Interviewer: The target is a bacterial DUF2237 domain-containing protein, with this sequence: MDPSKGADQGPKNVLGGPLALCGQNPITGFYRTGCCETGPLDRGSHTVCAQVTAAFLEFTRSRGNDLSTPLPWADFPGLKPGDRWCLCASRWLEAVAAGAAPPVDLQATHEAALRIVPLEALKRHALSRSPEASSDGTQPNQAS

The starting design is a 75-residue minibinder: PPPFSEELIEEIKKAAKEIISKGLKSKTINFKGKPVTIILESDDENKARFFAVLGEDVIMLIYDKKTGEFRVFLQ

Computed backbone of the complex, before any changes:
Amino acid sequence: MDPSKGADQGPKNVLGGPLALCGQNPITGFYRTGCCETGPLDRGSHTVCAQVTAAFLEFTRSRGNDLSTPLPWADFPGLKPGDRWCLCASRWLEAVAAGAAPPVDLQATHEAALRIVPLEALKRHALSRSPEASSDGTQPNQAS
Amino acid sequence: PPPFSEELIEEIKKAAKEIISKGLKSKTINFKGKPVTIILESDDENKARFFAVLGEDVIMLIYDKKTGEFRVFLQ
Repeated sequence: MDPSKGADQGPKNVLGGPLALCGQNPITGFYRTGCCETGPLDRGSHTVCAQVTAAFLEFTRSRGNDLSTPLPWADFPGLKPGDRWCLCASRWLEAVAAGAAPPVDLQATHEAALRIVPLEALKRHALSRSPEASSDGTQPNQAS
Repeated sequence: PPPFSEELIEEIKKAAKEIISKGLKSKTINFKGKPVTIILESDDENKARFFAVLGEDVIMLIYDKKTGEFRVFLQ
């Protein structure tokens, strides 16, 4: 996806900032750029950057979304817990309703996700906030 | 269930190579009575990116010009 088509249409995250990299190992994103970019052909809205968990992978597989099984012909190695992936927004929301949603990286989650998922839901599942690696440390790493 | 069989993927790859060789931007093939449209989305000196559309389903393919191989990405 080339965002240069619009003068002020560079990809933005759900916080209004520049869309950050989601993951490269495995490489993710609808365009496989590592960023959760989207476009007219992205009918699934693969806009939510999540760090998948075992619970999510099992849940979403049970709902017909198997992200765990390798697909060699599709160059897809299968996701493991801890991997970063640009999830279909409705699949992430489905997992929220079931208590199985993985944590998300708000800076790497495309603003278009908001057409499907509430910002407050994303915030409740945010990964350790960007200053947490160097911040006050008042919250232990036991959140979702 | 995934609608893109291995047989269909091979037909898509053939169409993608034709797009490159003939300087086209897209090609629609008929696979067992169903139209499949292959769209060249980007093309640079190293790689070409395609989308193949079958009804509501879309996949992406990246053609590596150095190796001559495709990588196929489910959505």

How does it sit?

Designer: Its strands and tail lie against target loops. Binder Phe51 and Met60 together cover target Phe30, Tyr31, Arg32 and Leu41, while binder Leu74 and Gln75 hydrogen-bond to target Arg32, Phe30 and His46. Binder Glu56 and Arg71 form salt bridges with target Arg43 and Asp75, respectively. All structures and outcomes here come from computation, not experiment.

Interviewer: Is p.Glu41Thr predicted to strengthen or weaken binding?

Designer: Neither; predicted binding stays about the same. Binder Glu41, in strand 2, has no steady target contact, and threonine only grazes target Leu41. We keep the starting design.

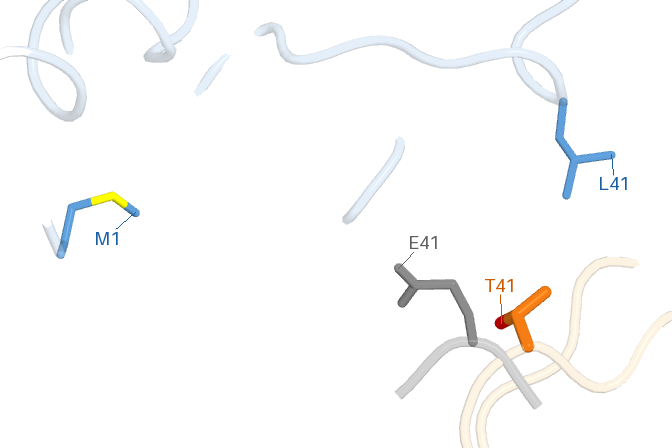
The p.Glu41Thr substitution near target Met1 and Leu41, with the old side chain gray, the new one orange and target residues blue. The close-ups each come from a single predicted structure, whose polar contacts are dashed; the text follows the consensus of the predictions, so the two can differ.

Interviewer: Is p.Arg71Asn better, worse or a tie?

Designer: A predicted tie. In strand 5, binder Arg71 loses its salt bridge to target Asp75, which the shorter, neutral asparagine hardly reaches. That charge pair seems to contribute little.

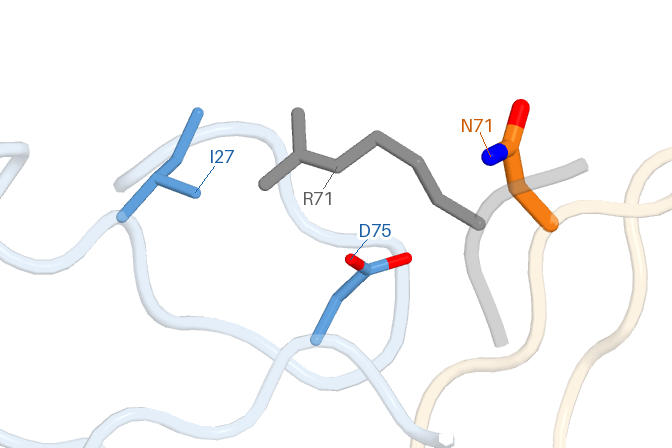
The p.Arg71Asn substitution with target Ile27 and Asp75.

Interviewer: Does p.Val58Trp+p.Phe73Ser improve on the best design so far?

Designer: No, it's predicted to be a large step backward. Binder Val58, in strand 4, skims target Leu41, and binder Phe73, in strand 5, rests on target Arg32. The variant has no reliable pose. Added bulk or the lost ring could be responsible.

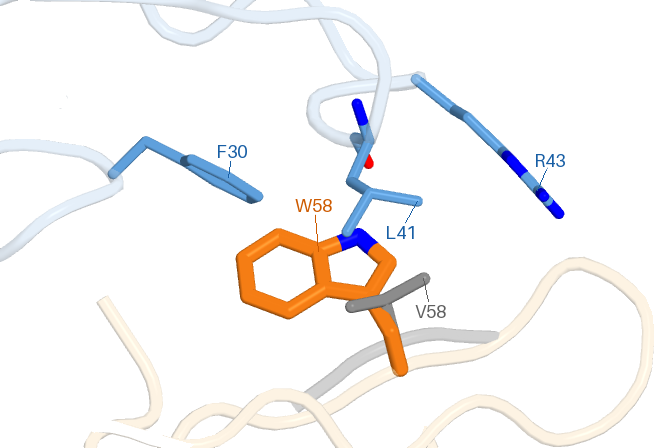
The p.Val58Trp substitution, overlaid on the earlier pose, with target Phe30, Leu41 and Arg43.

Interviewer: What does p.Val58Phe+p.Met60Phe do to binding?

Designer: It's predicted to weaken it greatly. Binder Met60, also in strand 4, normally lies against target Tyr31 and Arg32. Two rigid rings may crowd this surface, but the pose is uncertain and neither substitution can be singled out.

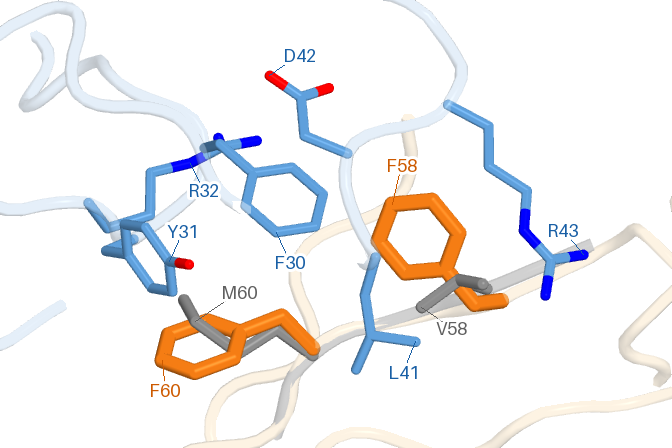
The p.Val58Phe+p.Met60Phe substitutions, overlaid on the earlier pose, with target Phe30, Tyr31, Arg32 and Leu41.

Interviewer: How would you rate p.Arg71Lys?

Designer: A tie, by prediction. Lysine keeps the positive charge and still touches target Asp75, but without the salt bridge, which again looks dispensable. The starting design stands.

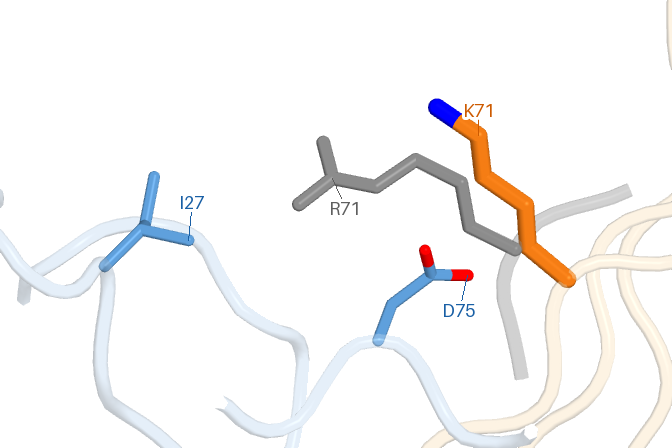
The p.Arg71Lys substitution with target Ile27 and Asp75.

Interviewer: Is p.Glu41Asp an improvement?

Designer: Yes, a predicted improvement, and it becomes the best design so far. The binder side chain shortens and keeps its charge. Neither version holds a steady target contact, so the contacts don't explain the gain.

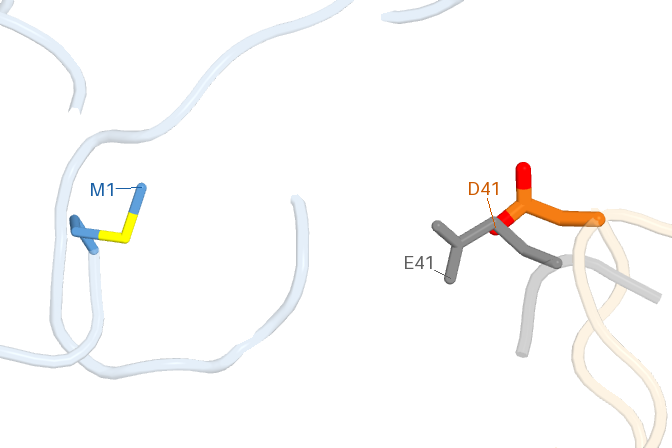
The p.Glu41Asp substitution with target Met1.

Interviewer: Does p.Leu74Pro strengthen or weaken binding?

Designer: It's predicted to strengthen it, and we carry it forward. In the binder's tail, proline keeps leucine's backbone hydrogen bond to target Arg32 and its packing against target Leu71 and Ala74, while trading target Trp73 for Phe76. Binder Val72 gains a backbone-to-backbone hydrogen bond with target Asp75, which binder Phe73 now touches too. Proline restricts the backbone, so it may hold the tail in a shape that fits.

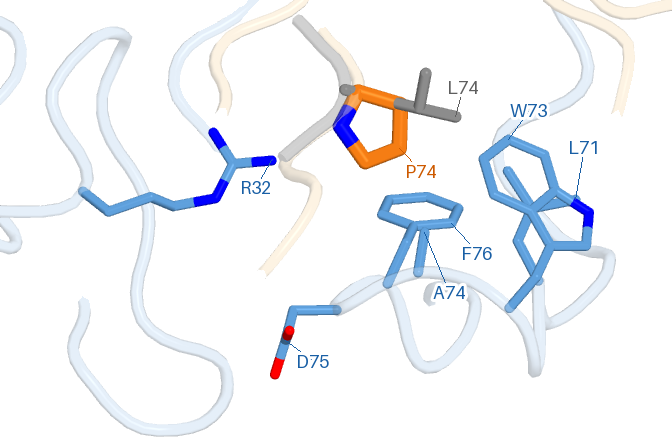
The p.Leu74Pro substitution with target Arg32, Leu71, Trp73, Ala74 and Phe76.

Interviewer: Better, worse or tie for p.Phe73Asn?

Designer: Much worse, in the prediction. Binder Phe73 spans target Arg32 and Asp75, whereas asparagine touches only Arg32, and binder Val72 loses its backbone bond to target Asp75. The broad ring probably helps seat the strand.

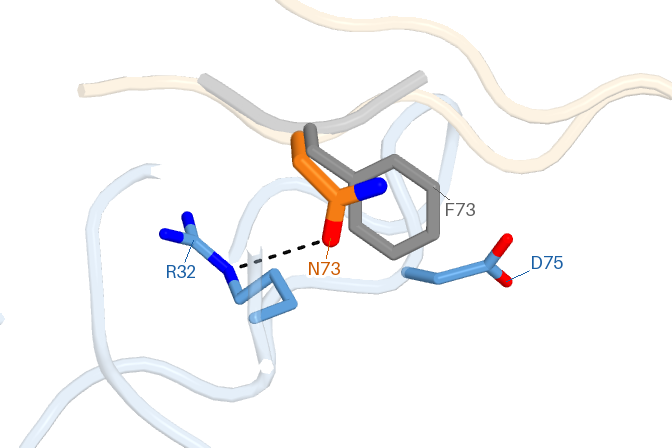
The p.Phe73Asn substitution with target Arg32 and Asp75.

Interviewer: Does p.Phe51Gln beat the best design so far?

Designer: No, it's a predicted step backward. In strand 3, binder Phe51 nestles against target Phe30, Tyr31 and Leu41. Glutamine keeps the Phe30 contact, meets target Arg43 and hydrogen-bonds to the backbone of target Leu41 and Arg43. The pose shifts, adding contacts around those two residues but taking binder Glu6 and Ile9 off target Trp73. The new bonds apparently can't replace a nonpolar ring.

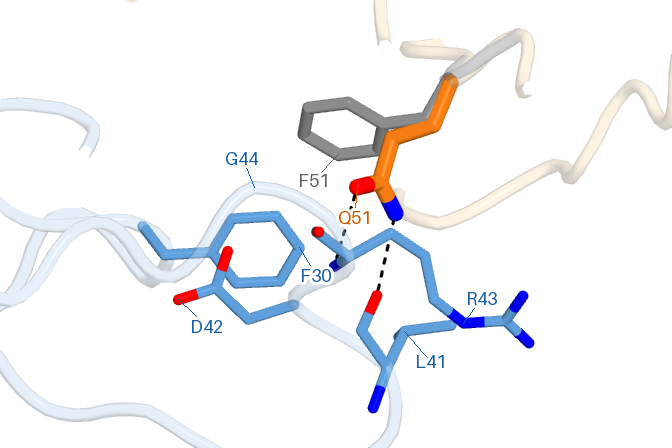
The p.Phe51Gln substitution, with the old binder overlaid on the new pose, beside target Phe30, Leu41 and Arg43.

Interviewer: Which way does p.Pro74Glu move binding?

Designer: It's predicted to weaken it sharply. The backbone bond to target Arg32 survives, but packing against target Leu71, Ala74 and Phe76 disappears. Binder Glu6, Val58 and Val72 lose contacts as well. A charged side chain likely suits this hydrophobic patch poorly.

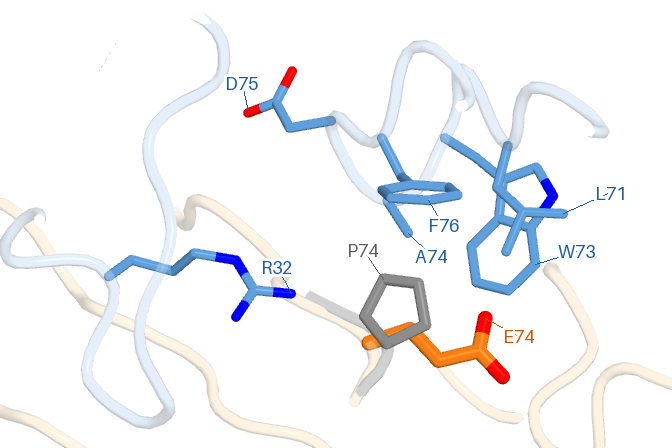
The p.Pro74Glu substitution with target Arg32, Leu71, Ala74 and Phe76.

Interviewer: Where does p.Met60His land?

Designer: It's predicted to be far worse. Binder Met60 fits along target Tyr31 and Arg32, while histidine yields no dependable pose. A flexible, nonpolar chain may follow that surface better than a polar ring.

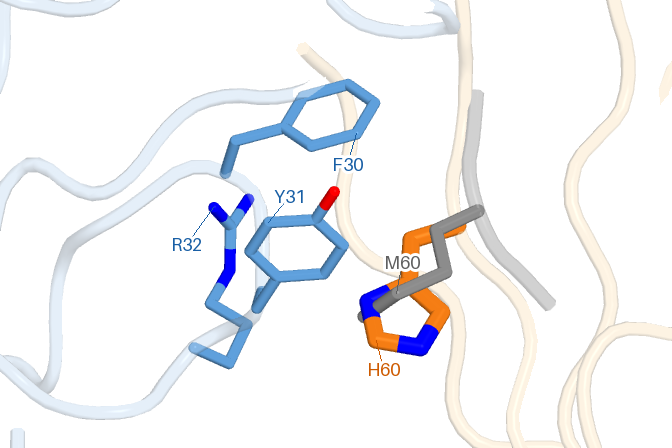
The p.Met60His substitution with target Phe30, Tyr31 and Arg32.

Interviewer: Is p.Glu6Ile a step up?

Designer: No, it's predicted to be on par, so glutamate stays. Both side chains reach from the binder's first helix to target Trp73, suggesting this contact tolerates quite different chemistry.

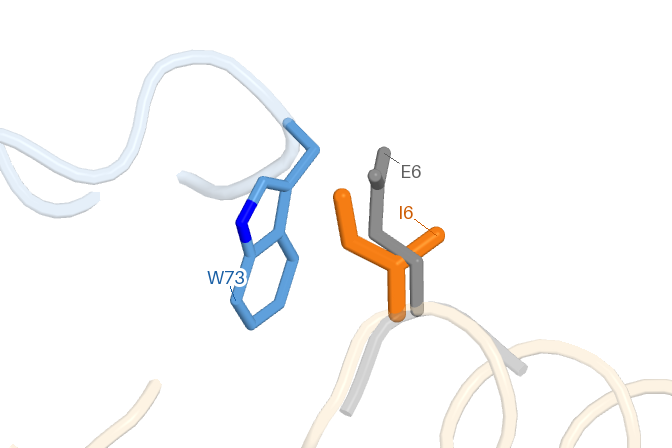
The p.Glu6Ile substitution with target Trp73.

Interviewer: Stronger or weaker with p.Met60Lys+p.Pro74Ala?

Designer: Predicted binding is far weaker, and the pose is unresolved. Lysine could bring a positive charge next to target Arg32, and alanine offers less than proline to target Leu71, Ala74 and Phe76. Either might matter.

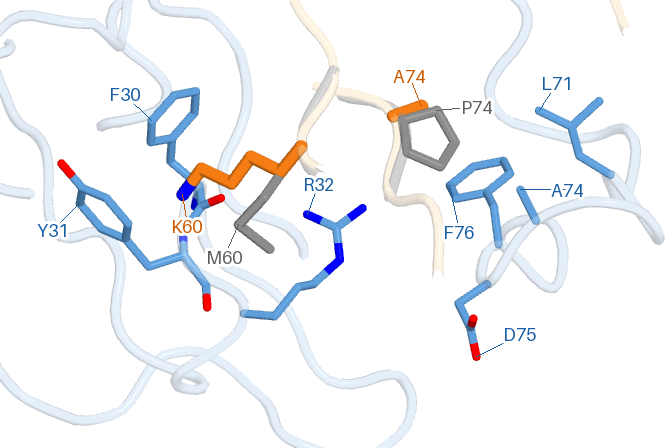
The p.Met60Lys+p.Pro74Ala substitutions, overlaid on the earlier pose, with target Tyr31, Arg32, Leu71 and Phe76.

Interviewer: What's the verdict on p.Lys17Arg+p.Ile59Val?

Designer: Better, by prediction, and both join the best design so far. Binder positions 17, in the first helix, and 59, in strand 4, have no steady target contact before or after. The contacts leave this gain unexplained, and neither conservative substitution can take the credit alone.

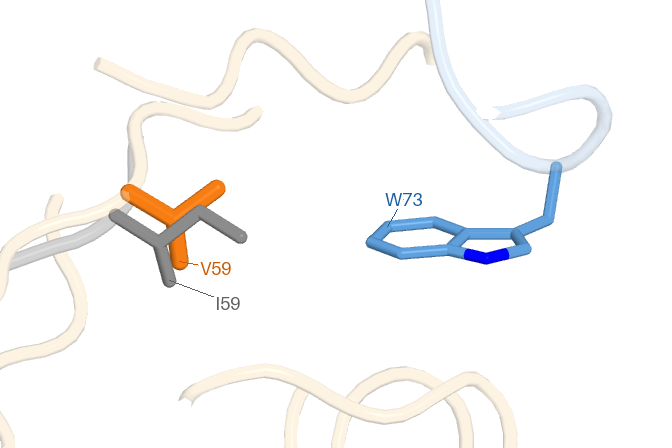
The p.Ile59Val substitution with target Trp73.

Interviewer: Is p.Gln75Trp an improvement on that?

Designer: No, it's predicted to be a major setback. At the binder's tip, Gln75 hydrogen-bonds to target Arg32 and the backbone of target Phe30, and lies against target Phe30 and His46. Tryptophan instead meets target Leu67, Leu71 and Phe76, and binder Ile39 leaves target Leu41. Hydrophobic contact seems a poor exchange for those polar anchors.

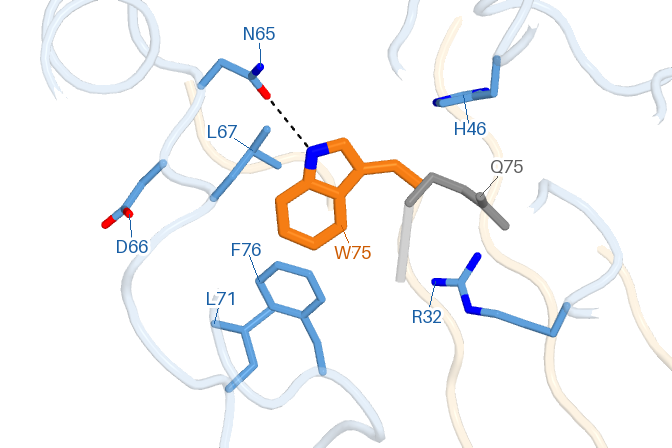
The p.Gln75Trp substitution with target Arg32, His46, Leu67, Leu71 and Phe76.

Interviewer: Does p.Phe51His strengthen or weaken binding?

Designer: It's predicted to weaken it greatly, with no trustworthy pose. Histidine is aromatic, but smaller and more polar than phenylalanine. Together with the glutamine result, this suggests that target Phe30, Tyr31 and Leu41 prefer a hydrophobic partner.

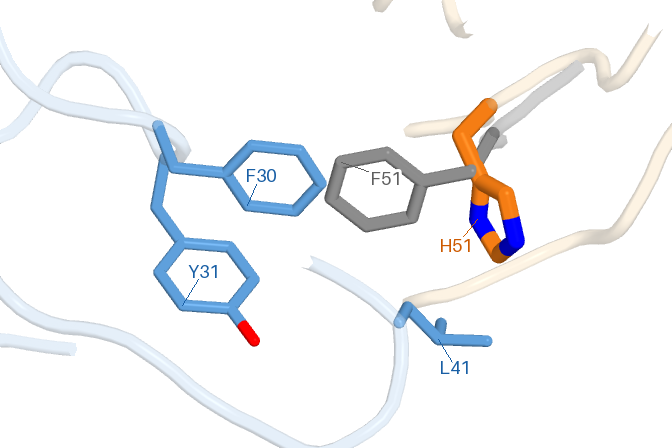
The p.Phe51His substitution with target Phe30, Tyr31 and Leu41.

Interviewer: Better, worse or tie for p.Pro1Asn?

Designer: A predicted tie. The binder's first residue goes from no steady contact to brushing target Leu71, probably too lightly to matter. Proline stays.

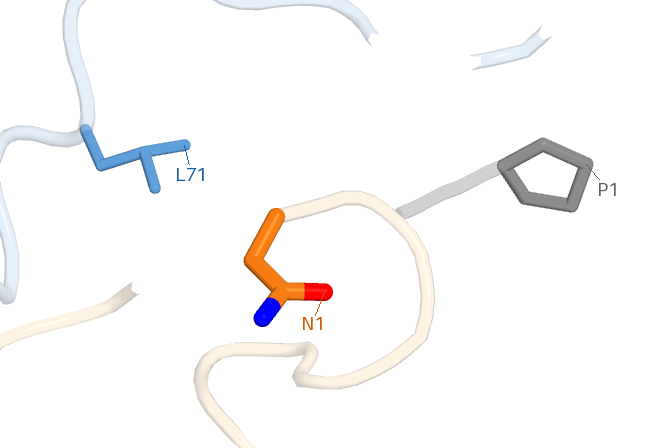
The p.Pro1Asn substitution, with the old binder overlaid on the new pose, beside target Leu71.

Interviewer: Does p.Lys34Arg improve things?

Designer: No, it's on par in the prediction, so lysine stays. Neither side chain at this strand 2 position steadily engages the target. Binder Val72 loses its contact with target Trp73, at no apparent cost.

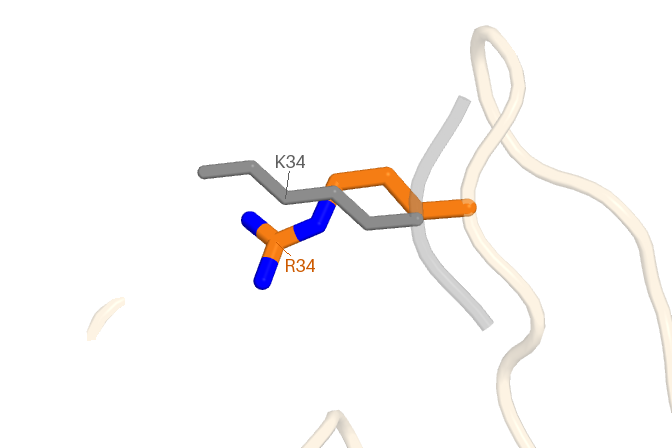
The p.Lys34Arg substitution, with no target residue close enough to draw.

Interviewer: What happens to binding with p.Met60Ile+p.Arg71Leu?

Designer: It's predicted to weaken greatly. Isoleucine touches target Phe30 instead of Tyr31 and Arg32, and leucine meets target Asp75 without a salt bridge. Binder Phe4 gains target Trp73, but binder Gln75 loses target Arg32 and His46, and binder Ile39 loses target Leu41. Earlier tolerance at position 71 points toward the loss of methionine, though this pair can't prove it.

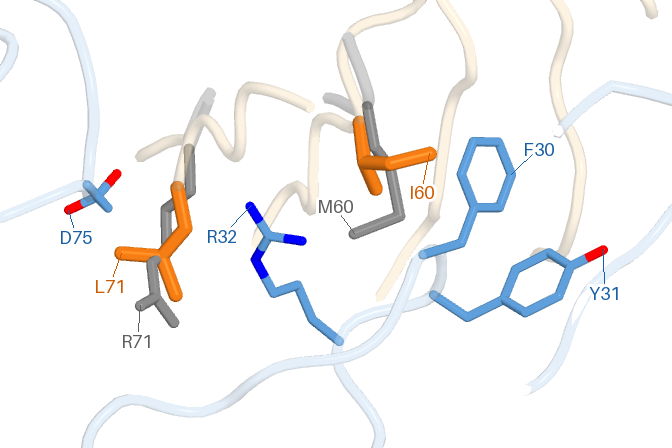
The p.Met60Ile+p.Arg71Leu substitutions with target Phe30, Tyr31, Arg32 and Asp75.

Interviewer: Which design comes out best overall?

Designer: The one carrying p.Lys17Arg+p.Glu41Asp+p.Ile59Val+p.Leu74Pro. It has a confidently modelled interface and is predicted to bind far better than the start. Its sequence is: PPPFSEELIEEIKKAAREIISKGLKSKTINFKGKPVTIILDSDDENKARFFAVLGEDVVMLIYDKKTGEFRVFPQ

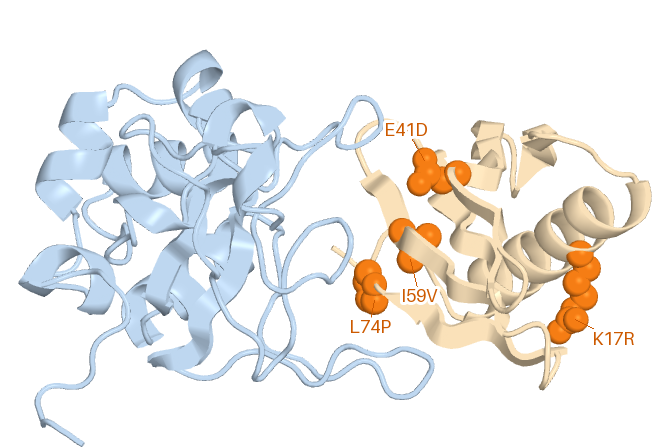
The final complex, with the target pale blue, the binder pale orange and side chains that differ from the start as orange spheres.

Interviewer: What does this target want from a binder?

Designer: The predictions favor nonpolar cover for target Phe30, Tyr31, Arg32 and Leu41, supplied by binder Phe51's ring and Met60's flexible chain. Along the binder's last strand and tail, they favor Val72's backbone bonded to target Asp75, an aromatic Phe73 across target Arg32 and Asp75, a compact Pro74 against target Leu71, Ala74 and Phe76, and a polar Gln75 bonded to target Phe30 and Arg32.

Binder positions 6 and 71 look tolerant, and conservative changes outside the steady contacts can help. The predictions argue against polar replacements at binder positions 51, 60 and 73, glutamate at 74 and tryptophan at 75. Large rings at 58 are suspect too, though they appear only alongside other substitutions.